# Fitting a nanobody to a Halolactibacillus flagellar protein

How do you grip a surface that is part oily and part polar? This site on a flagellar protein from Halolactibacillus mixes helices with loops, and hydrophobic side chains with glutamines and backbone groups. A binder has to cover the former while replacing the hydrogen bonds that the latter make with water.

Target sequence: MGIDINPLPKQAMLPSTRQIKEPLKPSQTFQSVLQQKKSVLTLTKHAQERMVERNIVLNQEKWQSIATQVEKAKQKGITDSLVLTNEAALVVSAKNQTVITMMDRQEASEKIFTNINGTIIID

Starting nanobody: QVQLQESGGGLVQAGGSLRLSCTASGRTDSIAVMGWFRQAPGKEREFVATVMWFAGSTDYADSVKGRFTISRDNAKNTVYLQMNSLKPEDTAVYYCAASNTVILQNPGQADYWGQGTQVTVSS

Here is the predicted structure of the unmutated complex.
């Protein structure tokens, strides 16, 4: 455990971002380094198994959209979210930023989701 | 703790092919996505390709689409990058990367890095 974590280690992950007080906008390049925060969205083992079993394919762009919206939901105080995409329905703990389970859209049809306090739709 | 070890780099003529390998060891059960980044001298490390570890879906940088193919062998904890139709512009150190989250498109999103393997494409 080194004390020399200051000089820009990639694992230092950022911290809070914002607040760069420079009037000139260096913020695009500086912010892109700082704003390339590690995503925190993970999958439970169950969700991984369902994704494989159901041949659900979500590309990295879609995962990024999901992660962004789940973070917004968390900031609004949502704890449990349903995420609907064209490919799948995902049950996500927004509080823990974890995908709990997923199913293809046909399986999600007529399913009743309980204990959801937020819904995210991503086309 | 996860360690990533790349191999397969080297010198190749333009138009040639090379196959990189990266083997993960240690606590690999939490890895959700693996991929490749590269860094040419004087440039920032850039995304090349990723594969979702369990589902197998892939994503590629535009500059390598159609020429590079990423694949994985779950039994060997190994990902491969098949590089065809190589160009001098592909000359770089290639780094294997892995993430415990579902997203790996930028260097700051990686949880683990290999040491890199040099690829040099001569004219």
């Amino acid at each position: 455990m080194g004390i020399d974590i200051n000089p820009l280690p990639k694992q230092a992950m950022l911290p809070s971002t914002r607040q760069i007080k420079e009037p000139l906008k260096p913020s695009q390049t500086f912010q892109s380094v700082l704003q390339q925060k590690k995503s925190v969205l993970t999958l439970t083992k169950h969700a991984q198994e369902r994704m494989v079993e159901r041949n659900i394919v979500l590309n990295q762009e879609k995962w990024q959209s999901i992660a962004t919206q789940v973070e917004k939901a968390k900031q609004k105080g949502i704890t449990d979210s349903l995420v609907l995409t064209n490919e799948a329905a995902l049950v996500v703990s927004a509080k823990n930023q974890t995908v709990i389970t997923m199913m293809d859209r046909q399986e999600a049809s007529e399913k009743i989701f309980t204990n959801i306090n937020g819904t995210i739709i991503i086309d | 703790q996860v360690q990533l070890q790349e191999s397969g780099g080297g010198l190749v003529q333009a138009g040639g092919s090379l196959r990189l390998s990266c083997t993960a060891s240690g606590r690999t059960d939490s890895i959700a996505v693996m991929g490749w980044f590269r860094q040419a001298p004087g440039k920032e490390r850039e995304f090349v390709a990723t594969v979702m570890w369990f589902a197998g879906s892939t994503d590629y940088a535009d500059s390598v689409k159609g020429r590079f193919t990423i694949s994985r062998d779950n039994a060997k904890n190994t990902v491969y990058l098949q590089m065809n139709s190589l160009k001098p512009e592909d000359t770089a150190v290639y780094y294997c990367a892995a993430s415990n989250t579902v997203i790996l498109q930028n260097p700051g999103q990686a949880d683990y890095w290999g040491q890199g393997t040099q690829v040099t494409v001569s004219s």

All structures here are models, and the effects on binding are estimates that no experiment has tested. Each trial mutates the parent, meaning the best design so far. Residues are numbered sequentially along each chain, without an antibody numbering scheme.

## 1. Positions 54 and 57

Are isoleucines in place of Phe54 and Ser57 harmful or helpful? Harmful, the prediction says.

In CDR2, Ile54 keeps the contact with target Gln48 and adds Lys45, while Ile57, like the serine, only grazes the surface. Nearby, binder Met52 loses target Trp63 and binder Ala55 loses target Met51, which may explain the setback.

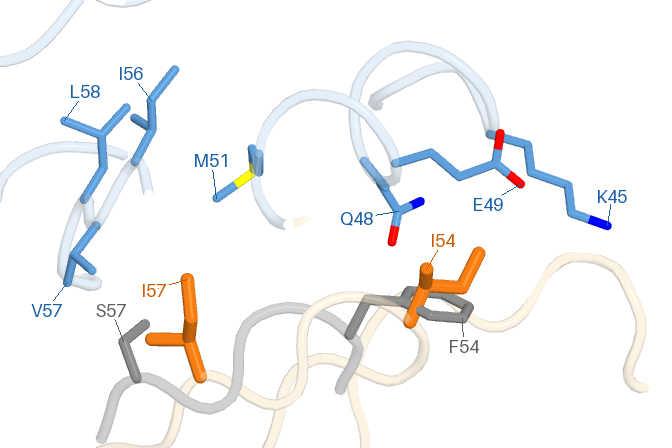
Isoleucines in place of Phe54 and Ser57, with old side chains gray, new ones orange and target residues, including Gln48 and Met51, blue. Throughout, dashed lines are the polar contacts of just the one model drawn; some don't hold up in repeat predictions, and the text doesn't count them.

## 2. Positions 54 and 101

Do asparagine in place of Phe54 and leucine in place of Thr101 affect binding? They seem to: predicted binding weakens sharply.

In the parent, Phe54 rests on target Gln48, and Thr101, in CDR3, on target Ser39 and Val40. The mutant cannot be placed reliably, so its contacts offer no explanation.

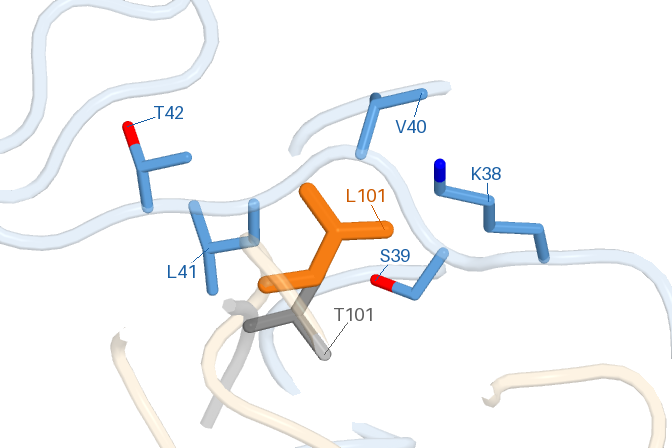
Leucine in place of Thr101, with target residues Lys38 through Thr42.

## 3. Positions 101 and 103

What is the impact of serine in place of Thr101 and tyrosine in place of Ile103? Computed binding strength decreases.

Ser101 trades packing for a hydrogen bond to the backbone of target Leu41. Tyr103 keeps isoleucine's contacts with target Ser39, Trp63 and Gln64, adding Ala67 and a bond to the Ser39 backbone. These gains do not account for the decline.

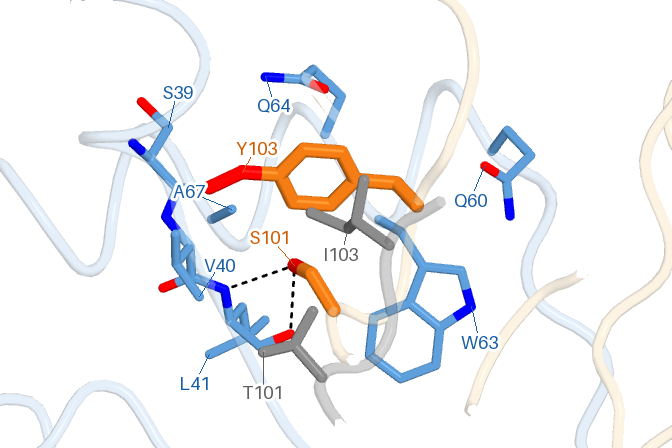
Serine in place of Thr101 and tyrosine in place of Ile103, with target Ser39, Leu41 and Trp63.

## 4. Position 101

Does serine in place of Thr101, alone, weaken the interaction? No, the modeled interaction tightens, and Ser101 is carried forward.

One methyl group smaller, serine gives up target Ser39, keeps Val40 and hydrogen-bonds to the Leu41 backbone. Its hydroxyl may reach that backbone more easily. This also points to tyrosine as the liability in trial 3, perhaps through its bulk.

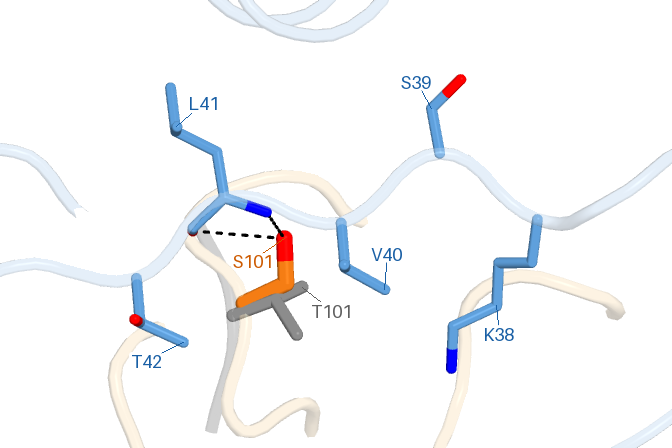
Serine in place of Thr101, with target Ser39, Val40 and Leu41.

## 5. Positions 107 and 108

Were the binder to carry glycine in place of Pro107 and serine in place of Gly108, how would it fare? It is predicted to match the parent, which stays.

The pose shifts, but both CDR3 positions remain peripheral. Neither residue at 107 makes a lasting contact, and Ser108 brushes target Gln36 and Lys38 where glycine brushes only Lys38.

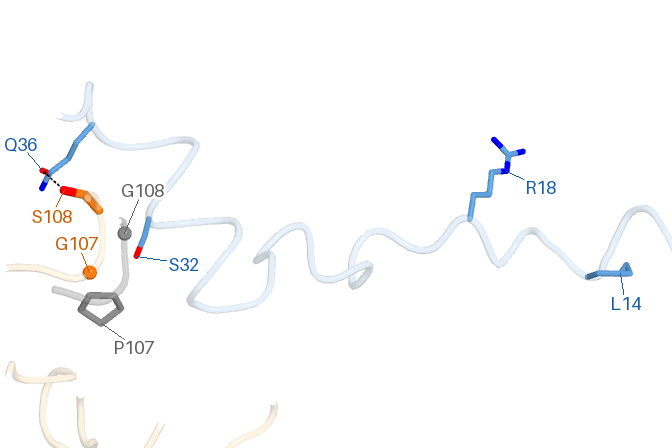
Glycine in place of Pro107 and serine in place of Gly108, with target Ser32 and Gln36.

## 6. Positions 101 and 103

Do threonine in place of Ser101 and alanine in place of Ile103 hurt or help? They hurt predicted binding badly.

Thr101 packs along the target loop but loses the bond to Leu41. Alanine seems too short to replace isoleucine against target Trp63 and Gln64. A new bond from binder Ser57 to the target's Leu58 backbone does not compensate.

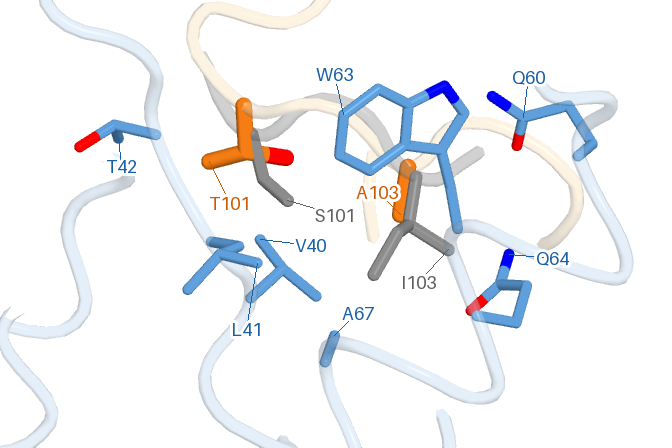
Threonine in place of Ser101 and alanine in place of Ile103, with target Leu41, Trp63 and Gln64.

## 7. Position 52

Does arginine in place of Met52 make a difference? Apparently so: modeled binding is far weaker.

This CDR2 arginine still meets target Trp63 and adds Gln60, but binder Val102 loses its packing against target Leu41 and its backbone bond to Gln60. A long, charged side chain here may unsettle CDR3.

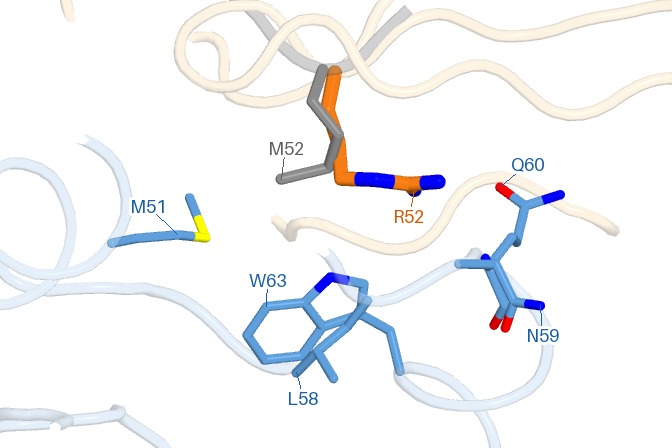
Arginine in place of Met52, with target Met51, Gln60 and Trp63.

## 8. Positions 59 and 109

What do tyrosine in place of Asp59 and lysine in place of Gln109 do to binding strength? It is expected to fall steeply.

In CDR2, position 59's hydrogen bond moves from the backbone of target Gln60 to that of Leu58. Lys109 bonds to the target's Ser39 backbone instead of Gln64. The pose shifts and binder Leu104 loses its bond to target Gln60, suggesting a disrupted polar network.

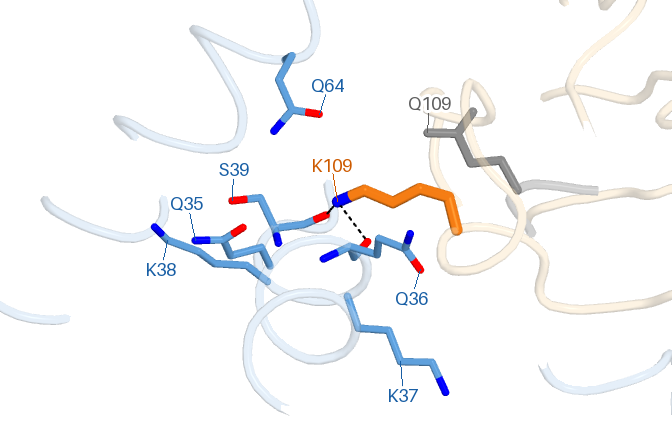
Lysine in place of Gln109, with target Lys38, Ser39 and Gln64.

## 9. Positions 102 and 108

Do threonine in place of Val102 and arginine in place of Gly108 weaken the interaction? Yes, greatly, according to the prediction.

Thr102 keeps valine's backbone hydrogen bonds but stops packing against target Leu41, while Arg108 only skims the target. A hydroxyl among hydrophobic side chains is a plausible cost, though the mutations are not tested separately.

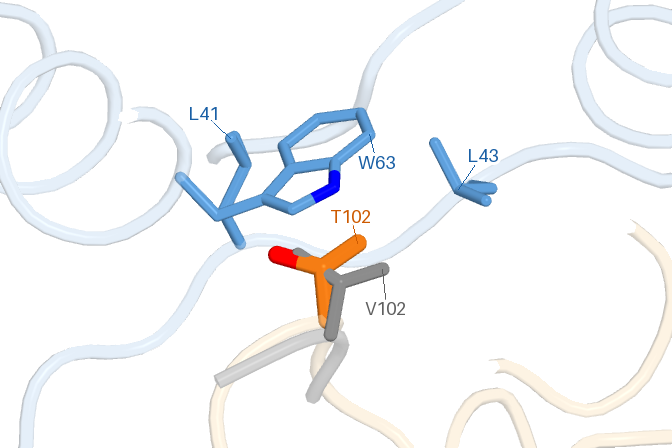
Threonine in place of Val102, with target Leu41, Leu43 and Trp63.

## 10. Positions 54 and 108

How would the binder fare with tyrosine in place of Phe54 and asparagine in place of Gly108? Likely on par with the parent, so neither is kept.

Tyr54 retains target Gln48 but loses Leu43 and Met51, and Asn108 makes only glancing contacts. The lost packing carries no evident net cost.

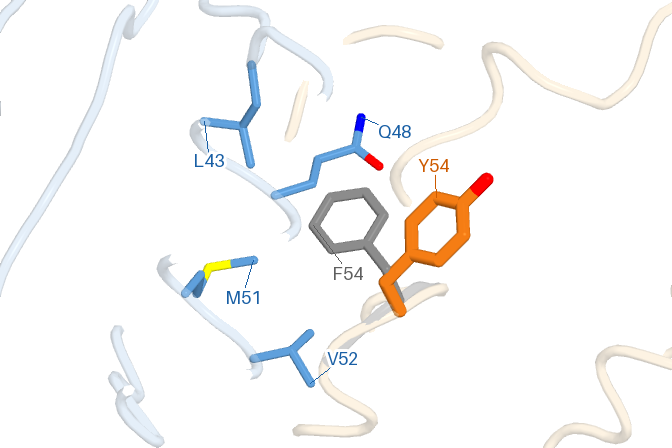
Tyrosine in place of Phe54, with target Leu43, Gln48 and Met51.

## 11. Positions 33 and 108

Are isoleucine in place of binder Val33 and asparagine in place of Gly108 harmful or helpful? Helpful, by prediction, and both join the parent.

In CDR1, Ile33 grazes target Gln60 just as valine does. Position 108's faint contact moves from target Lys38 to Gln36 and Lys37. The pose shifts, but no contact clearly explains the gain.

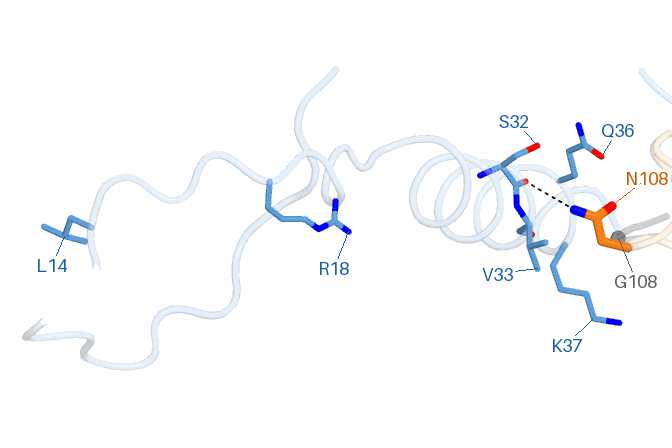
Asparagine in place of Gly108, with target Gln36 and Lys37.

## 12. Positions 54 and 104

Do tyrosine in place of Phe54 and phenylalanine in place of Leu104 alter binding? They appear to: computed binding becomes much weaker.

Both positions keep their contacts, 54 with target Gln48 and 104, through its backbone, with target Gln60, although the pose changes. Since Tyr54 is tolerated in trial 10, suspicion falls on the larger ring at 104, without proof.

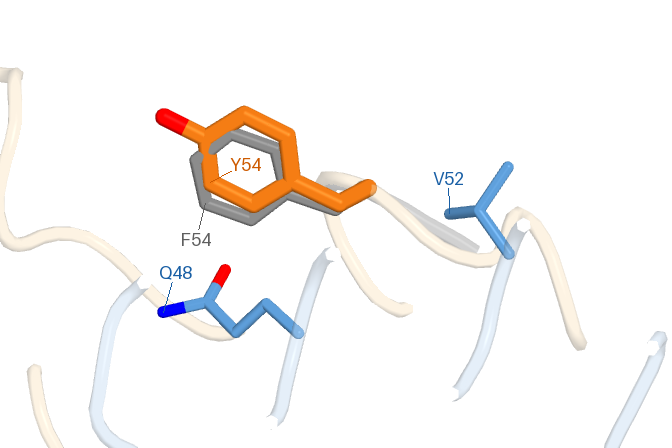
Tyrosine in place of Phe54, with target Gln48 and Val52.

## 13. Positions 57 and 103

What is the effect of valine in place of Ser57 and leucine in place of Ile103? Predicted binding strength increases, and both are carried forward.

In a shifted pose, binder Val57 settles against the target's own Val57, which serine hardly reaches. Leu103 extends isoleucine's contacts with target Trp63 and Gln64 to Ser39, Val40, Leu41 and Ala67, bridging loop and helix. Both plausibly bury more hydrophobic surface.

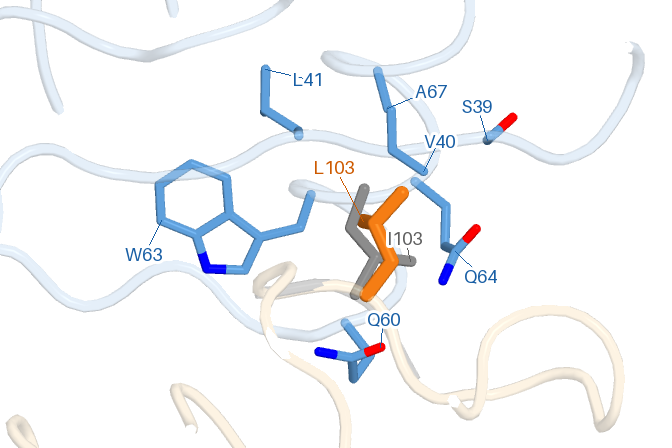
Leucine in place of Ile103, with the old binder laid onto the new pose, among target Leu41, Trp63 and Ala67.

## 14. Position 103

Does isoleucine in place of Leu103 loosen the interaction? Yes, it is predicted to weaken.

Packing shrinks back to target Trp63 and Gln64. This reversal isolates leucine's contribution: the two side chains are the same size, so branching farther from the backbone probably fits better.

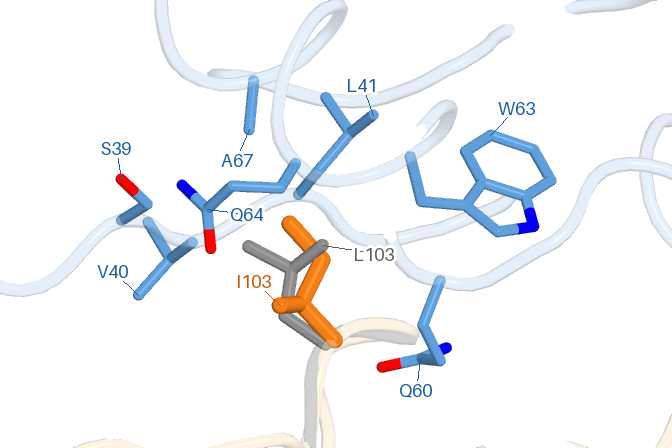
Isoleucine in place of Leu103, with target Leu41, Trp63 and Gln64.

## 15. Position 109

With threonine in place of Gln109, how would the binder compare? It is expected to be about level, and the parent stays.

The shorter side chain loses the hydrogen bond to target Gln64, and binder Leu103 slips off target Leu41 as the pose moves. Binder Gln105 gains packing and a backbone bond with target Gln60, perhaps offsetting those losses.

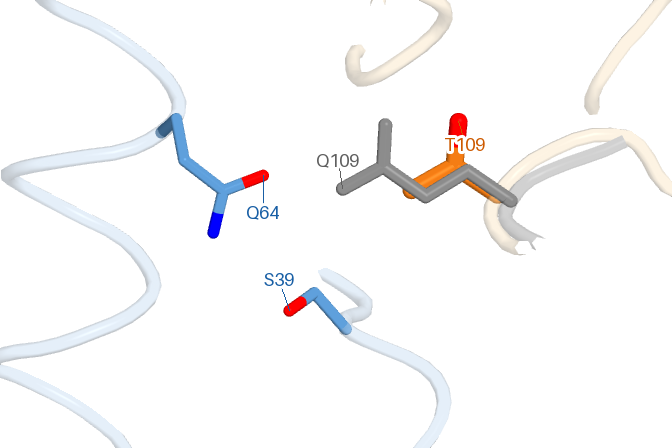
Threonine in place of Gln109, with target Ser39 and Gln64.

## 16. Positions 53 and 103

Do leucine in place of Trp53 and threonine in place of Leu103 harm or help? Neither, in the model, so the parent stands.

Position 53 has no stable target contact either way. Thr103 packs only against target Trp63 and Gln64, like isoleucine, but also hydrogen-bonds to the Ser39 backbone, which may repay the lost packing.

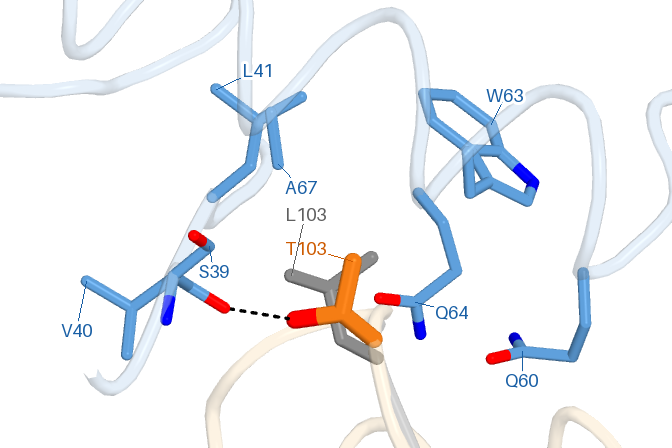
Threonine in place of Leu103, with target Ser39, Trp63 and Gln64.

## 17. Position 50

Does glycine in place of Thr50 affect binding? It is not predicted to, and the mutation is dropped.

This CDR2 threonine only brushes target Gln60, so there seems little to lose. Glycine makes no lasting contact, while binder Gln105 picks up target Gln64.

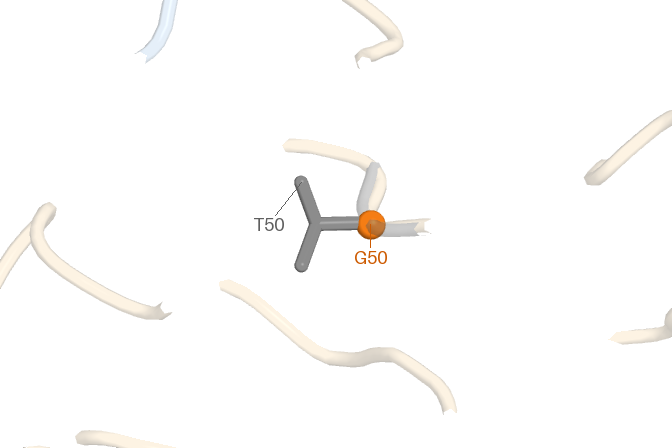
Glycine in place of Thr50, with the old binder laid onto the new pose and no target residue close enough to draw.

## What this target wants

The best design comes from trial 13 and carries Ile33, Val57, Ser101, Leu103 and Asn108. It is predicted to bind far better than the starting nanobody, with a confidently modeled interface.

Final nanobody: QVQLQESGGGLVQAGGSLRLSCTASGRTDSIAIMGWFRQAPGKEREFVATVMWFAGVTDYADSVKGRFTISRDNAKNTVYLQMNSLKPEDTAVYYCAASNSVLLQNPNQADYWGQGTQVTVSS

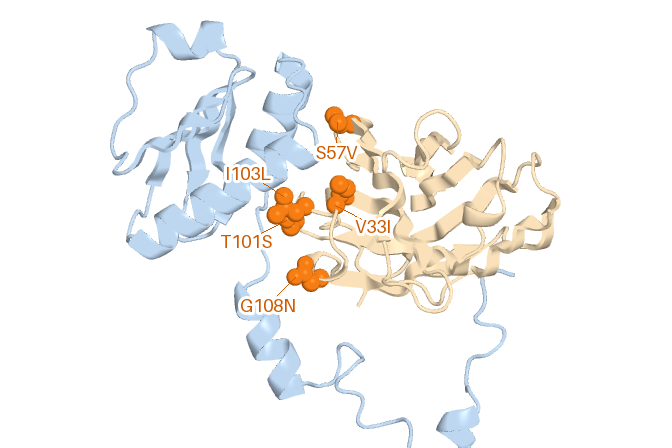
The final complex, with the target pale blue, the binder pale orange and side chains that differ from the start as orange spheres.

The predictions favor an interface centered on CDR3. They prefer a small hydroxyl side chain at 101, bonded to the target's Leu41 backbone, and a nonpolar valine at 102, against target Leu41, Leu43 and Trp63. At 103 they favor leucine spanning loop and helix, though a hydrogen-bonding threonine holds level alongside Leu53.

CDR2 supports this with hydrophobic Met52, Phe54 and Val57, while Asp59 and the backbones of Val102 and Leu104 hydrogen-bond to target Gln60. Binder positions 50, 53 and 107 look more forgiving.

The predictions disfavor arginine at 52 and, judging from paired mutations, alanine or tyrosine at 103, threonine at 102, phenylalanine at 104 and changes that break the bonds to target Gln60. Extra contacts alone do not guarantee a better predicted binder.